# Side-chain replacements in a minibinder against a proteasome beta subunit

The starting design is a 68-residue minibinder that lays five strands against a eukaryotic proteasome subunit beta.

Target sequence: MSVFTINGSAVLAMKGNDCVSIASDLRFGINRHTVMTDFPKTFEMGPGLFVGLAGLATDIQTVQQKLNFRMKMFELREGRKMRPNTFSTMLSHLLYERRFGPFFVNPIVAGYDYVENKPFISSMDLIGAITIPEDFVAAGTSEDSLMGMCEALWFENMNPEELFEATSQAIMNSFDRDSLAGWGAEVHIIEKHQVTTRRIKTRMD

Starting design: GLLKVDIELEKDENGNPMLIVRIKDNDKVIKEIEIIKHYDDDGNLKKVVVIIYVFDGKEFKETHRFKV

Predicted starting complex, target first:
């Protein structure tokens, strides 16, 4: 039994044309027993900047709280929005400091870079090794099924509505293959000047 | 629908990080789930322990305990 399978999770990000999505399932469970279905794993860190955290629920909450504090201090000290790549680097260092007793999370960063005027995604392992893909990335117990769905559904230059549809189809269809995730999804579509958040109700069959 | 769930991040009596999930029936806790990260003296992760307590009408009893 792995620490990563105690709770279960699905986290996904996809890049589109001048937009980016990040989504998570809503399940909080212990092994096969679902306890609640209002447990999103994506967190807004700043305007147009999100992190998704897949893994052990204890560490999801710990890391999210530490990141909130660091974001508040950065914005007070610098007086500007943190760029997504800077955020990814800061999170990587936070995880690496604990490499011998790690936080059991796999982060996904999604945001719009207001300097480069382009969408950004990254992912990390539990000790902060970063990957920056051009298309999509997934994490959690549903990772393999999510990546398979993304390979089928992602295409270049999706507009926000196409991106929402692709992201929604990928995460909702992945739940059929992972009993440790699901029970709905929360999807954020991030554009340069707006974030649209939608919740998708899962089928109960 | 009458049940409510409350989630808190705390520390156990030894300072280990602990997520506490409480299931309440009309503000009375009827089940508590604890997910605890145990560290050794050198700061390395030793284990993750899950404990479930259920109220039997008189007192809370540990019904499940497992470690990873």
């Amino acid at each position: 039994m792995s620490v990563f399978t105690i709770n279960g999770s699905a986290v996904l990000a996809m890049k589109g044309n001048d937009c980016v999505s990040i989504a998570s399932d809503l399940r909080f469970g212990i092994n096969r027993h679902t306890v609640m279905t209002d447990f999103p794993k994506t967190f807004e860190m700043g305007p147009g900047l999100f992190v998704g955290l897949a893994g052990l629920a204890t560490d999801i909450q710990t890391v999210q709280q530490k990141l909130n504090f660091r974001m508040k201090m950065f914005e007070l000290r610098e007086g500007r929005k943190m760029r997504p790549n800077t955020f990814s680097t800061m999170l990587s260092h936070l995880l690496y400091e604990r490499r011998f007793g790690p936080f059991f999370v796999n982060p996904i960063v999604a945001g719009y870079d207001y300097v480069e005027n382009k969408p950004f995604i990254s992912s990390m392992d539990l000790i902060g090794a970063i990957t920056i893909p051009e298309d999509f990335v997934a994490a959690g117990t549903s990772e393999d099924s999510l990546m398979g769905m993304c390979e089928a559904l992602w295409f270049e230059n999706m507009n926000p509505e196409e991106l929402f549809e692709a992201t929604s189809q990928a995460i909702m269809n992945s739940f059929d293959r992972d009993s440790l995730a699901g029970w709905g999804a929360e999807v954020h579509i991030i554009e340069k000047h707006q974030v649209t958040t939608r919740r998708i109700k899962t089928r109960m069959d | 629908g009458l049940l409510k769930v409350d989630i808190e991040l705390e520390k156990d009596e030894n300072g280990n990080p602990m997520l506490i999930v409480r299931i309440k029936d009309n503000d009375k806790v009827i089940k508590e789930i604890e997910i605890i990260k145990h560290y050794d003296d050198d700061g390395n992760l030793k284990k993750v322990v899950v404990i479930i307590y259920v109220f039997d009408g008189k007192e809370f009893k540990e019904t499940h305990r497992f470690k990873v």

The binder's first two strands reach target F28, V35, M36, F39 and the helix carrying A57, T58, Q61 and T62. Its third strand runs from target I30 to the loop around G101, making a backbone hydrogen bond to T58 and a salt bridge to D59. Its last two strands cover the target's N-terminus.

All structures, and all judgments of whether binding rises, falls or holds, come from computation rather than measurement. Each step modifies the best design so far, called the reference, and is compared with it.

## Step 1: L9T + I35L + V68M

Binder L9 touches target Q61 and T62, binder I35 meets I30 and hydrogen-bonds to T58, and binder V68 covers M1, S2, V3 and I6. The calculation disfavors the combination, and the reference stays. No reliable binding position emerges, so the loss cannot be traced to one replacement.

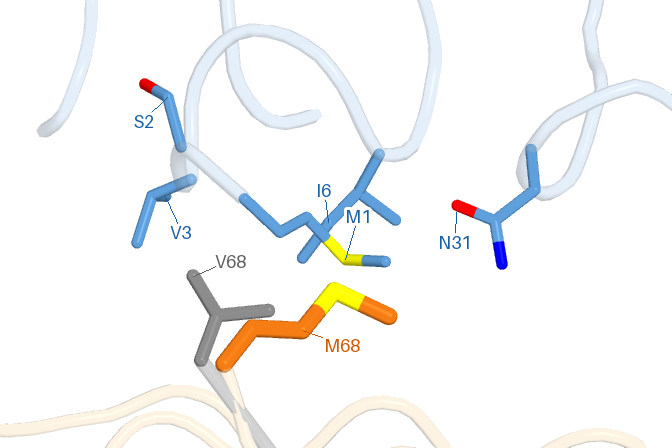
V68M overlaid on the reference pose near target M1, S2, V3 and I6, with the old side chain gray, the new one orange and target residues blue. Dashes in these pictures mark polar contacts in a single prediction; some don't hold up in repeat predictions, and the text doesn't count them.

## Step 2: G43V

Binder G43 lies in a loop, only grazing target F100 and G101. Predicted affinity increases, and the variant becomes the reference. Valine makes the same marginal contacts, which leaves the gain unexplained.

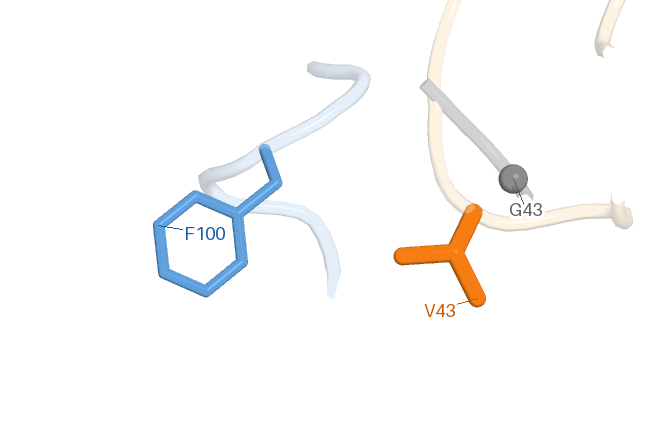
G43V beside target F100.

## Step 3: I7F + L9M + L45F

In the binder's first strand, I7 rests on target M36 and F39, and L9 on Q61 and T62; its loop residue L45 meets target F104. The set is computed to be strongly favorable and is carried forward.

Binder F7 adds target F28, while M9 keeps only Q61. Binder F45 touches target G101 and F104 and forms a backbone-to-backbone hydrogen bond with F100. Elsewhere, binder L19 loses target Q61 and binder K37 loses L56. The new rings plausibly suit these aromatic patches, though no replacement can be credited individually.

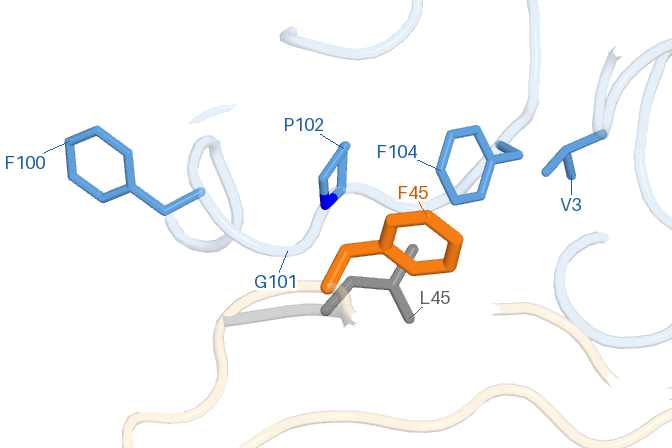
L45F with target F100, G101, P102 and F104.

## Step 4: L19H

Binder L19, in the second strand, sits against target A57 and T58. The predicted effect is strongly negative, so leucine stays. The variant cannot be placed with confidence. A rigid, polar ring probably fits poorly against the small, methyl-bearing side chains of this helix.

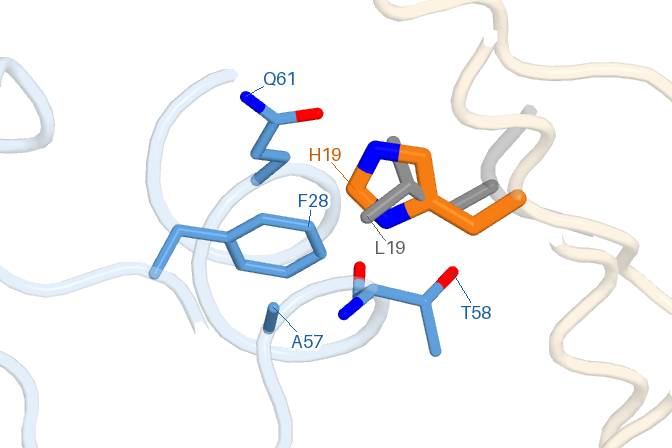
L19H near target F28, A57, T58 and Q61.

## Step 5: I35M + F45R

Binder I35 contacts target F28 and I30 and hydrogen-bonds to T58, while binder F45 holds the F100–F104 loop. Predicted affinity decreases sharply, and neither replacement is kept.

Binder M35 moves to target N7 and L56 without the hydrogen bond, and R45 finds no stable partner. Binder F7, I23 and I33 lose target F28, V35 and I30, respectively. Despite some new contacts elsewhere, the pattern suggests that the sheet slips when both positions change.

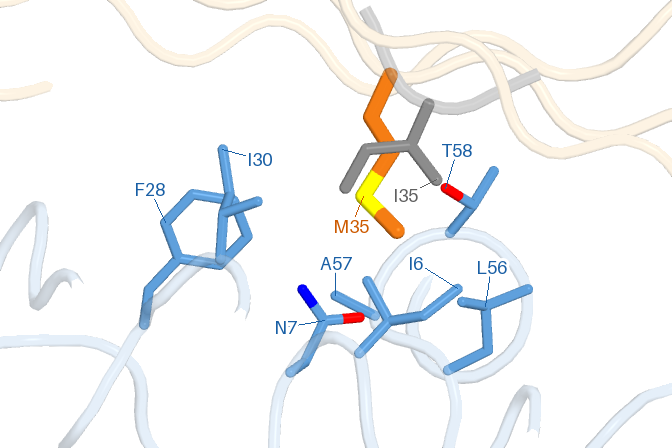
I35M among target N7, F28, I30, L56 and T58.

## Step 6: F45Y

Binder F45 lies against target G101 and F104, its backbone bonded to F100. Adding a hydroxyl is strongly disfavored by the calculation, and phenylalanine remains. Tyrosine preserves the packing but loses the hydrogen bond. The extra polar group may be hard to accommodate, displacing the loop enough to break that bond.

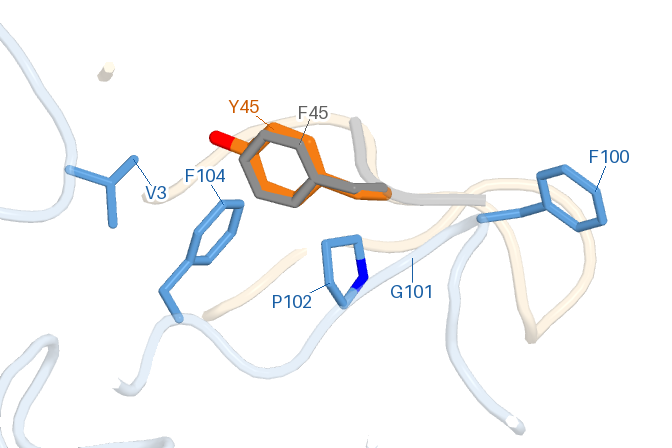
F45Y with target F100, G101 and F104.

## Step 7: I33S + V50F

Binder I33 and V50 both touch target I30, and I33 also reaches target V35. The pair is computed to be highly unfavorable and is dropped. Its binding position is uncertain. Serine removes nonpolar surface and phenylalanine may crowd the same patch; either could be responsible.

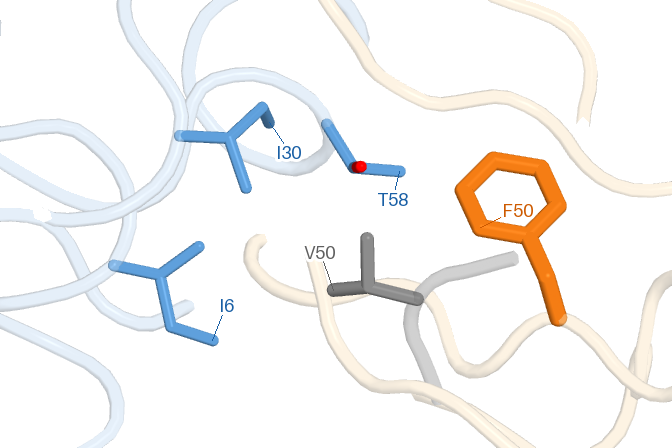
V50F overlaid on the reference pose near target I6, I30 and T58.

## Step 8: M18K

Binder M18 makes only glancing contact with target T58. Predicted affinity is essentially unchanged, and the reference is retained. Lysine is just as peripheral, which probably explains why its charge is tolerated.

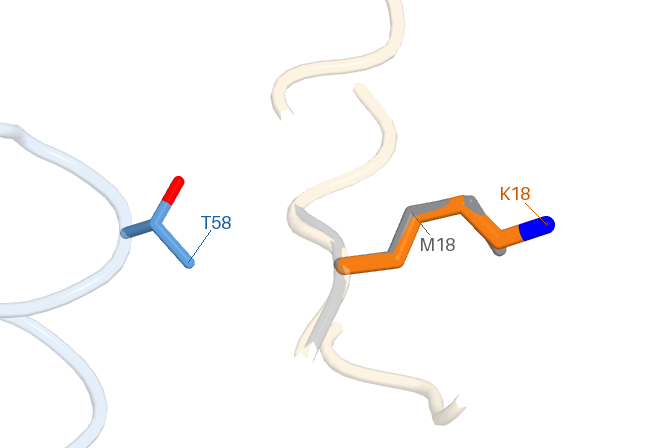
M18K beside target T58.

## Step 9: M9Q + K37F + V50W

Binder M9 touches target Q61, and binder V50 touches I30. Binder K37 meets target F104, forms the salt bridge with D59 and hydrogen-bonds to the P102 backbone. The predicted effect is large and negative, so the set is discarded. No dependable complex is obtained. Crowding by the new rings is plausible, but the replacements are not tested separately.

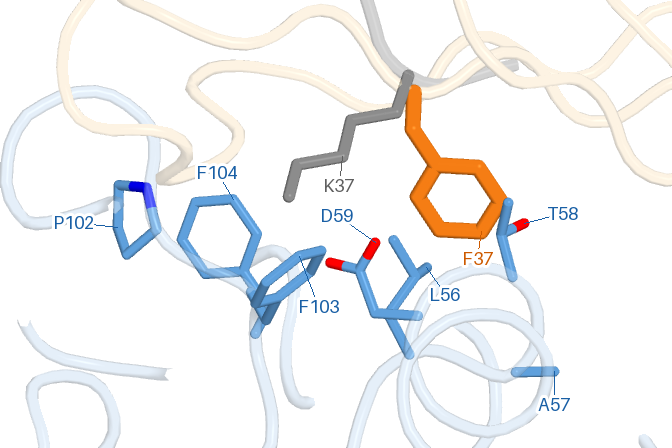
K37F overlaid on the reference pose near target D59, P102 and F104.

## Step 10: L19I + I35K + H38S

Binder L19 and I35 both engage target T58, with L19 also on A57 and I35 on F28 and I30. Binder H38 has no persistent partner. The calculation strongly disfavors the set, leaving the reference in place. With no credible pose, the cause is uncertain, although lysine would bring a charge into a nonpolar patch.

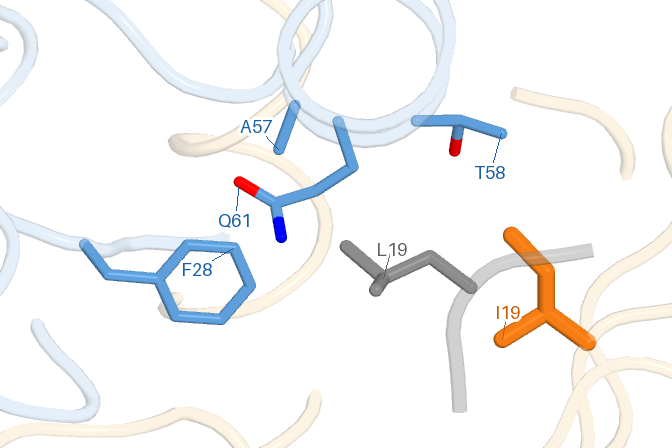
L19I overlaid on the reference pose near target F28, A57 and T58.

## Step 11: M9F + L19Q

Both binder positions face one target helix, M9 at Q61 and L19 at A57 and T58. Predicted affinity decreases greatly, and the pair is set aside. The binder's placement is unresolved. Glutamine's polarity may be costly, as suspected for histidine, but the ring at position 9 could also interfere.

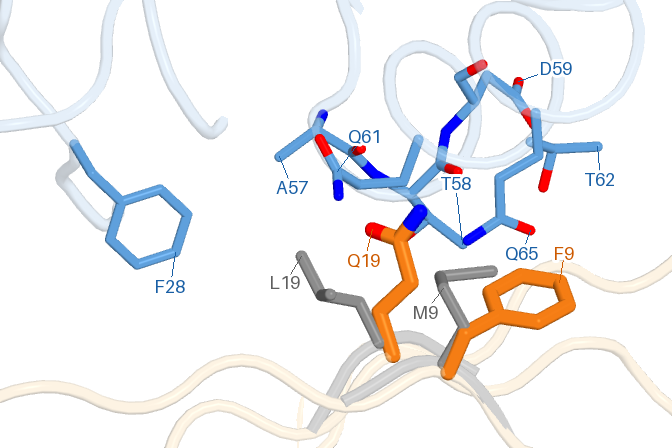
M9F + L19Q overlaid on the reference pose near target A57, T58 and Q61.

## Step 12: F7K + K37A + Y39F

Binder F7 nests among target F28, M36 and F39. Binder K37 engages target D59, P102 and F104, and binder Y39 rests on G101. These replacements are computed to be very unfavorable and are not adopted. No trustworthy pose results. Lysine seems ill suited to the hydrophobic site around position 7, though the other changes may contribute.

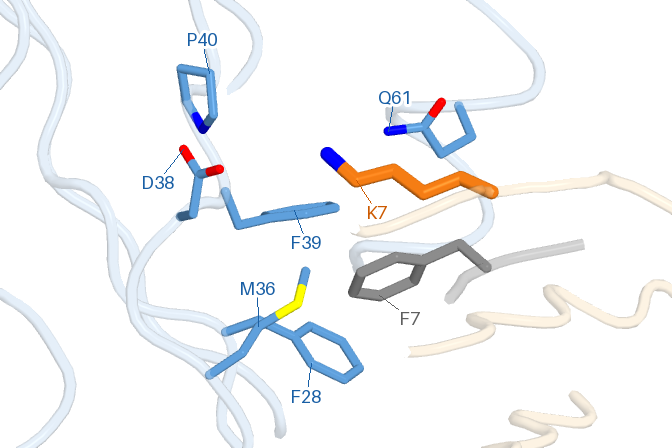
F7K with target F28, M36 and F39.

## Step 13: K37V + V43G

Binder K37 carries the polar links to target D59 and P102 and touches F104, while binder V43 just brushes G101. The predicted effect is positive, and this variant becomes the reference.

Binder V37 gives up the lysine's contacts and leans on target T58. The restored G43 stays marginal, and binder F45 loses target G101. Valine suits a strand and may avoid the cost of partly burying a charge. Since glycine was the poorer choice at position 43 in step 2, K37V is the likelier source of the gain, but it is not isolated.

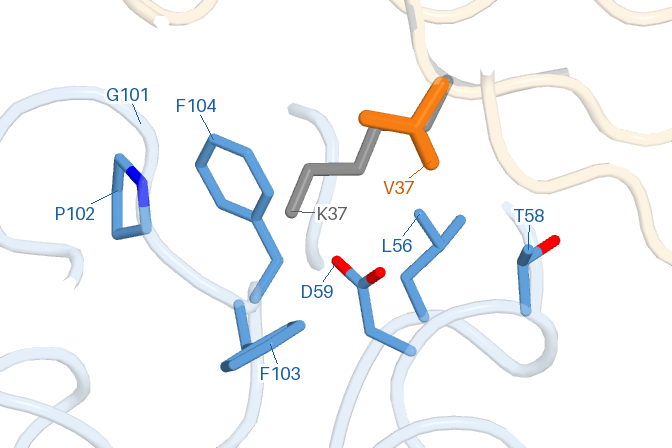
K37V with target T58, D59, P102 and F104.

## Step 14: V21I + N44L

Binder V21 contacts target F28, and binder N44 skims F100 and G101. The pair is disfavored by the calculation and is not retained. Binder I21 keeps target F28, L44 settles against F100, and F66 gains N31. These added contacts do not explain the decline.

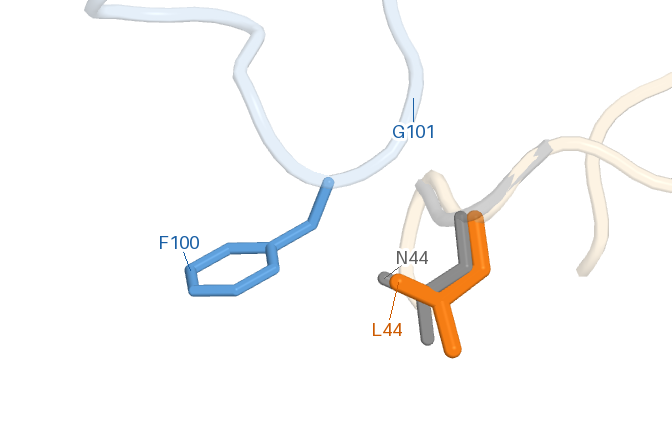
N44L beside target F100 and G101.

## Step 15: L19R

Binder L19 still faces target A57 and T58. Predicted affinity decreases steeply, and leucine is kept. The variant has no well-defined position on the target. Arginine is probably too long and too polar for this close approach to the helix, even with target D59 nearby.

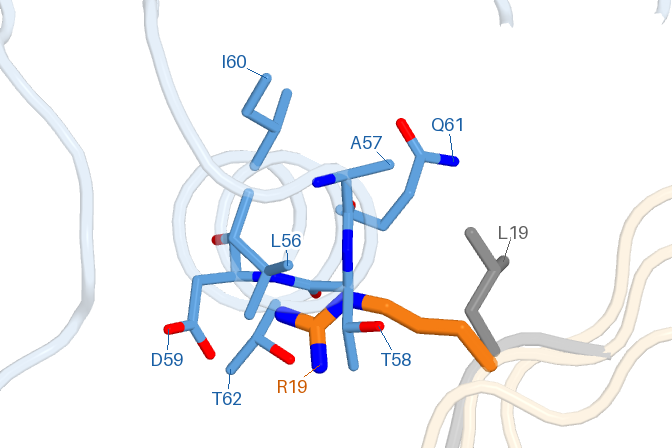
L19R overlaid on the reference pose near target A57, T58 and D59.

## Step 16: F7A + L19M + F66Y

Binder F7 contacts target F28, M36 and F39, binder L19 contacts A57 and T58, and binder F66 contacts M1 and I30. The predicted effect is strongly negative, and the reference stands.

Binder A7 has no lasting contact, Y66 loses target M1, and M19 adds F28 and Q61. Vacating the site around position 7 may outweigh methionine's extra reach, but the effects cannot be separated.

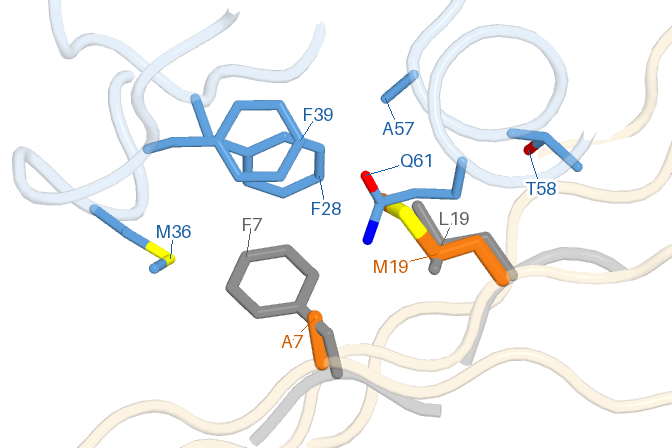
F7A + L19M with target F28, M36, F39, A57 and T58.

## The final design

The best design comes from step 13 and carries I7F + L9M + K37V + L45F relative to the start. Its predicted affinity is much higher, and its interface is modelled with confidence.

Final design: GLLKVDFEMEKDENGNPMLIVRIKDNDKVIKEIEIIVHYDDDGNFKKVVVIIYVFDGKEFKETHRFKV

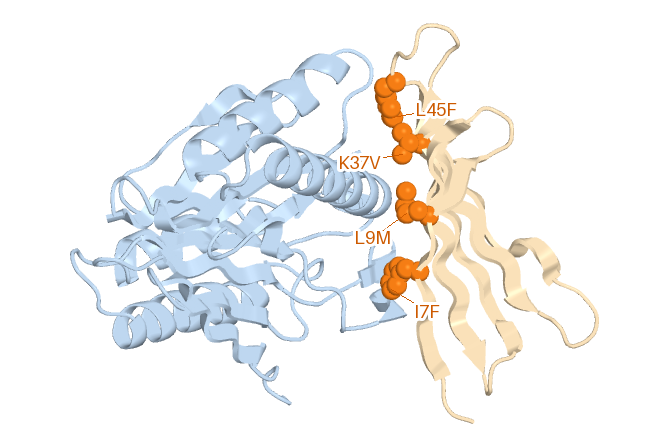
The whole final complex, with the target pale blue, the binder pale orange and side chains that differ from the start as orange spheres.

## What the target wants from a binder

The predictions favor a largely nonpolar sheet with an aromatic residue on either side. Binder F7 fills the site formed by target F28, M36 and F39. Binder F45 meets target F104 and bonds through its backbone to F100; even tyrosine is disfavored there.

Between them, the favored side chains are medium-sized and hydrophobic. Binder M9, L19 and V37 line the target helix around T58, and binder I35 bonds to T58 through the backbone. Binder V5, V21, I23, I33 and I35 cover target F28, I30, V35 and M36, while binder V48, V50, F66 and V68 cover the N-terminal region. Binder Y39 adds a hydrogen bond to target R98. The salt bridge to target D59 appears dispensable, and peripheral binder position 18 accepts a charge.

The clearest things to avoid are histidine or arginine at binder position 19 and tyrosine at 45. Combined replacements argue more tentatively against small or charged residues at 7, serine at 33, any departure from isoleucine at 35, arginine at 45 and large rings at 50.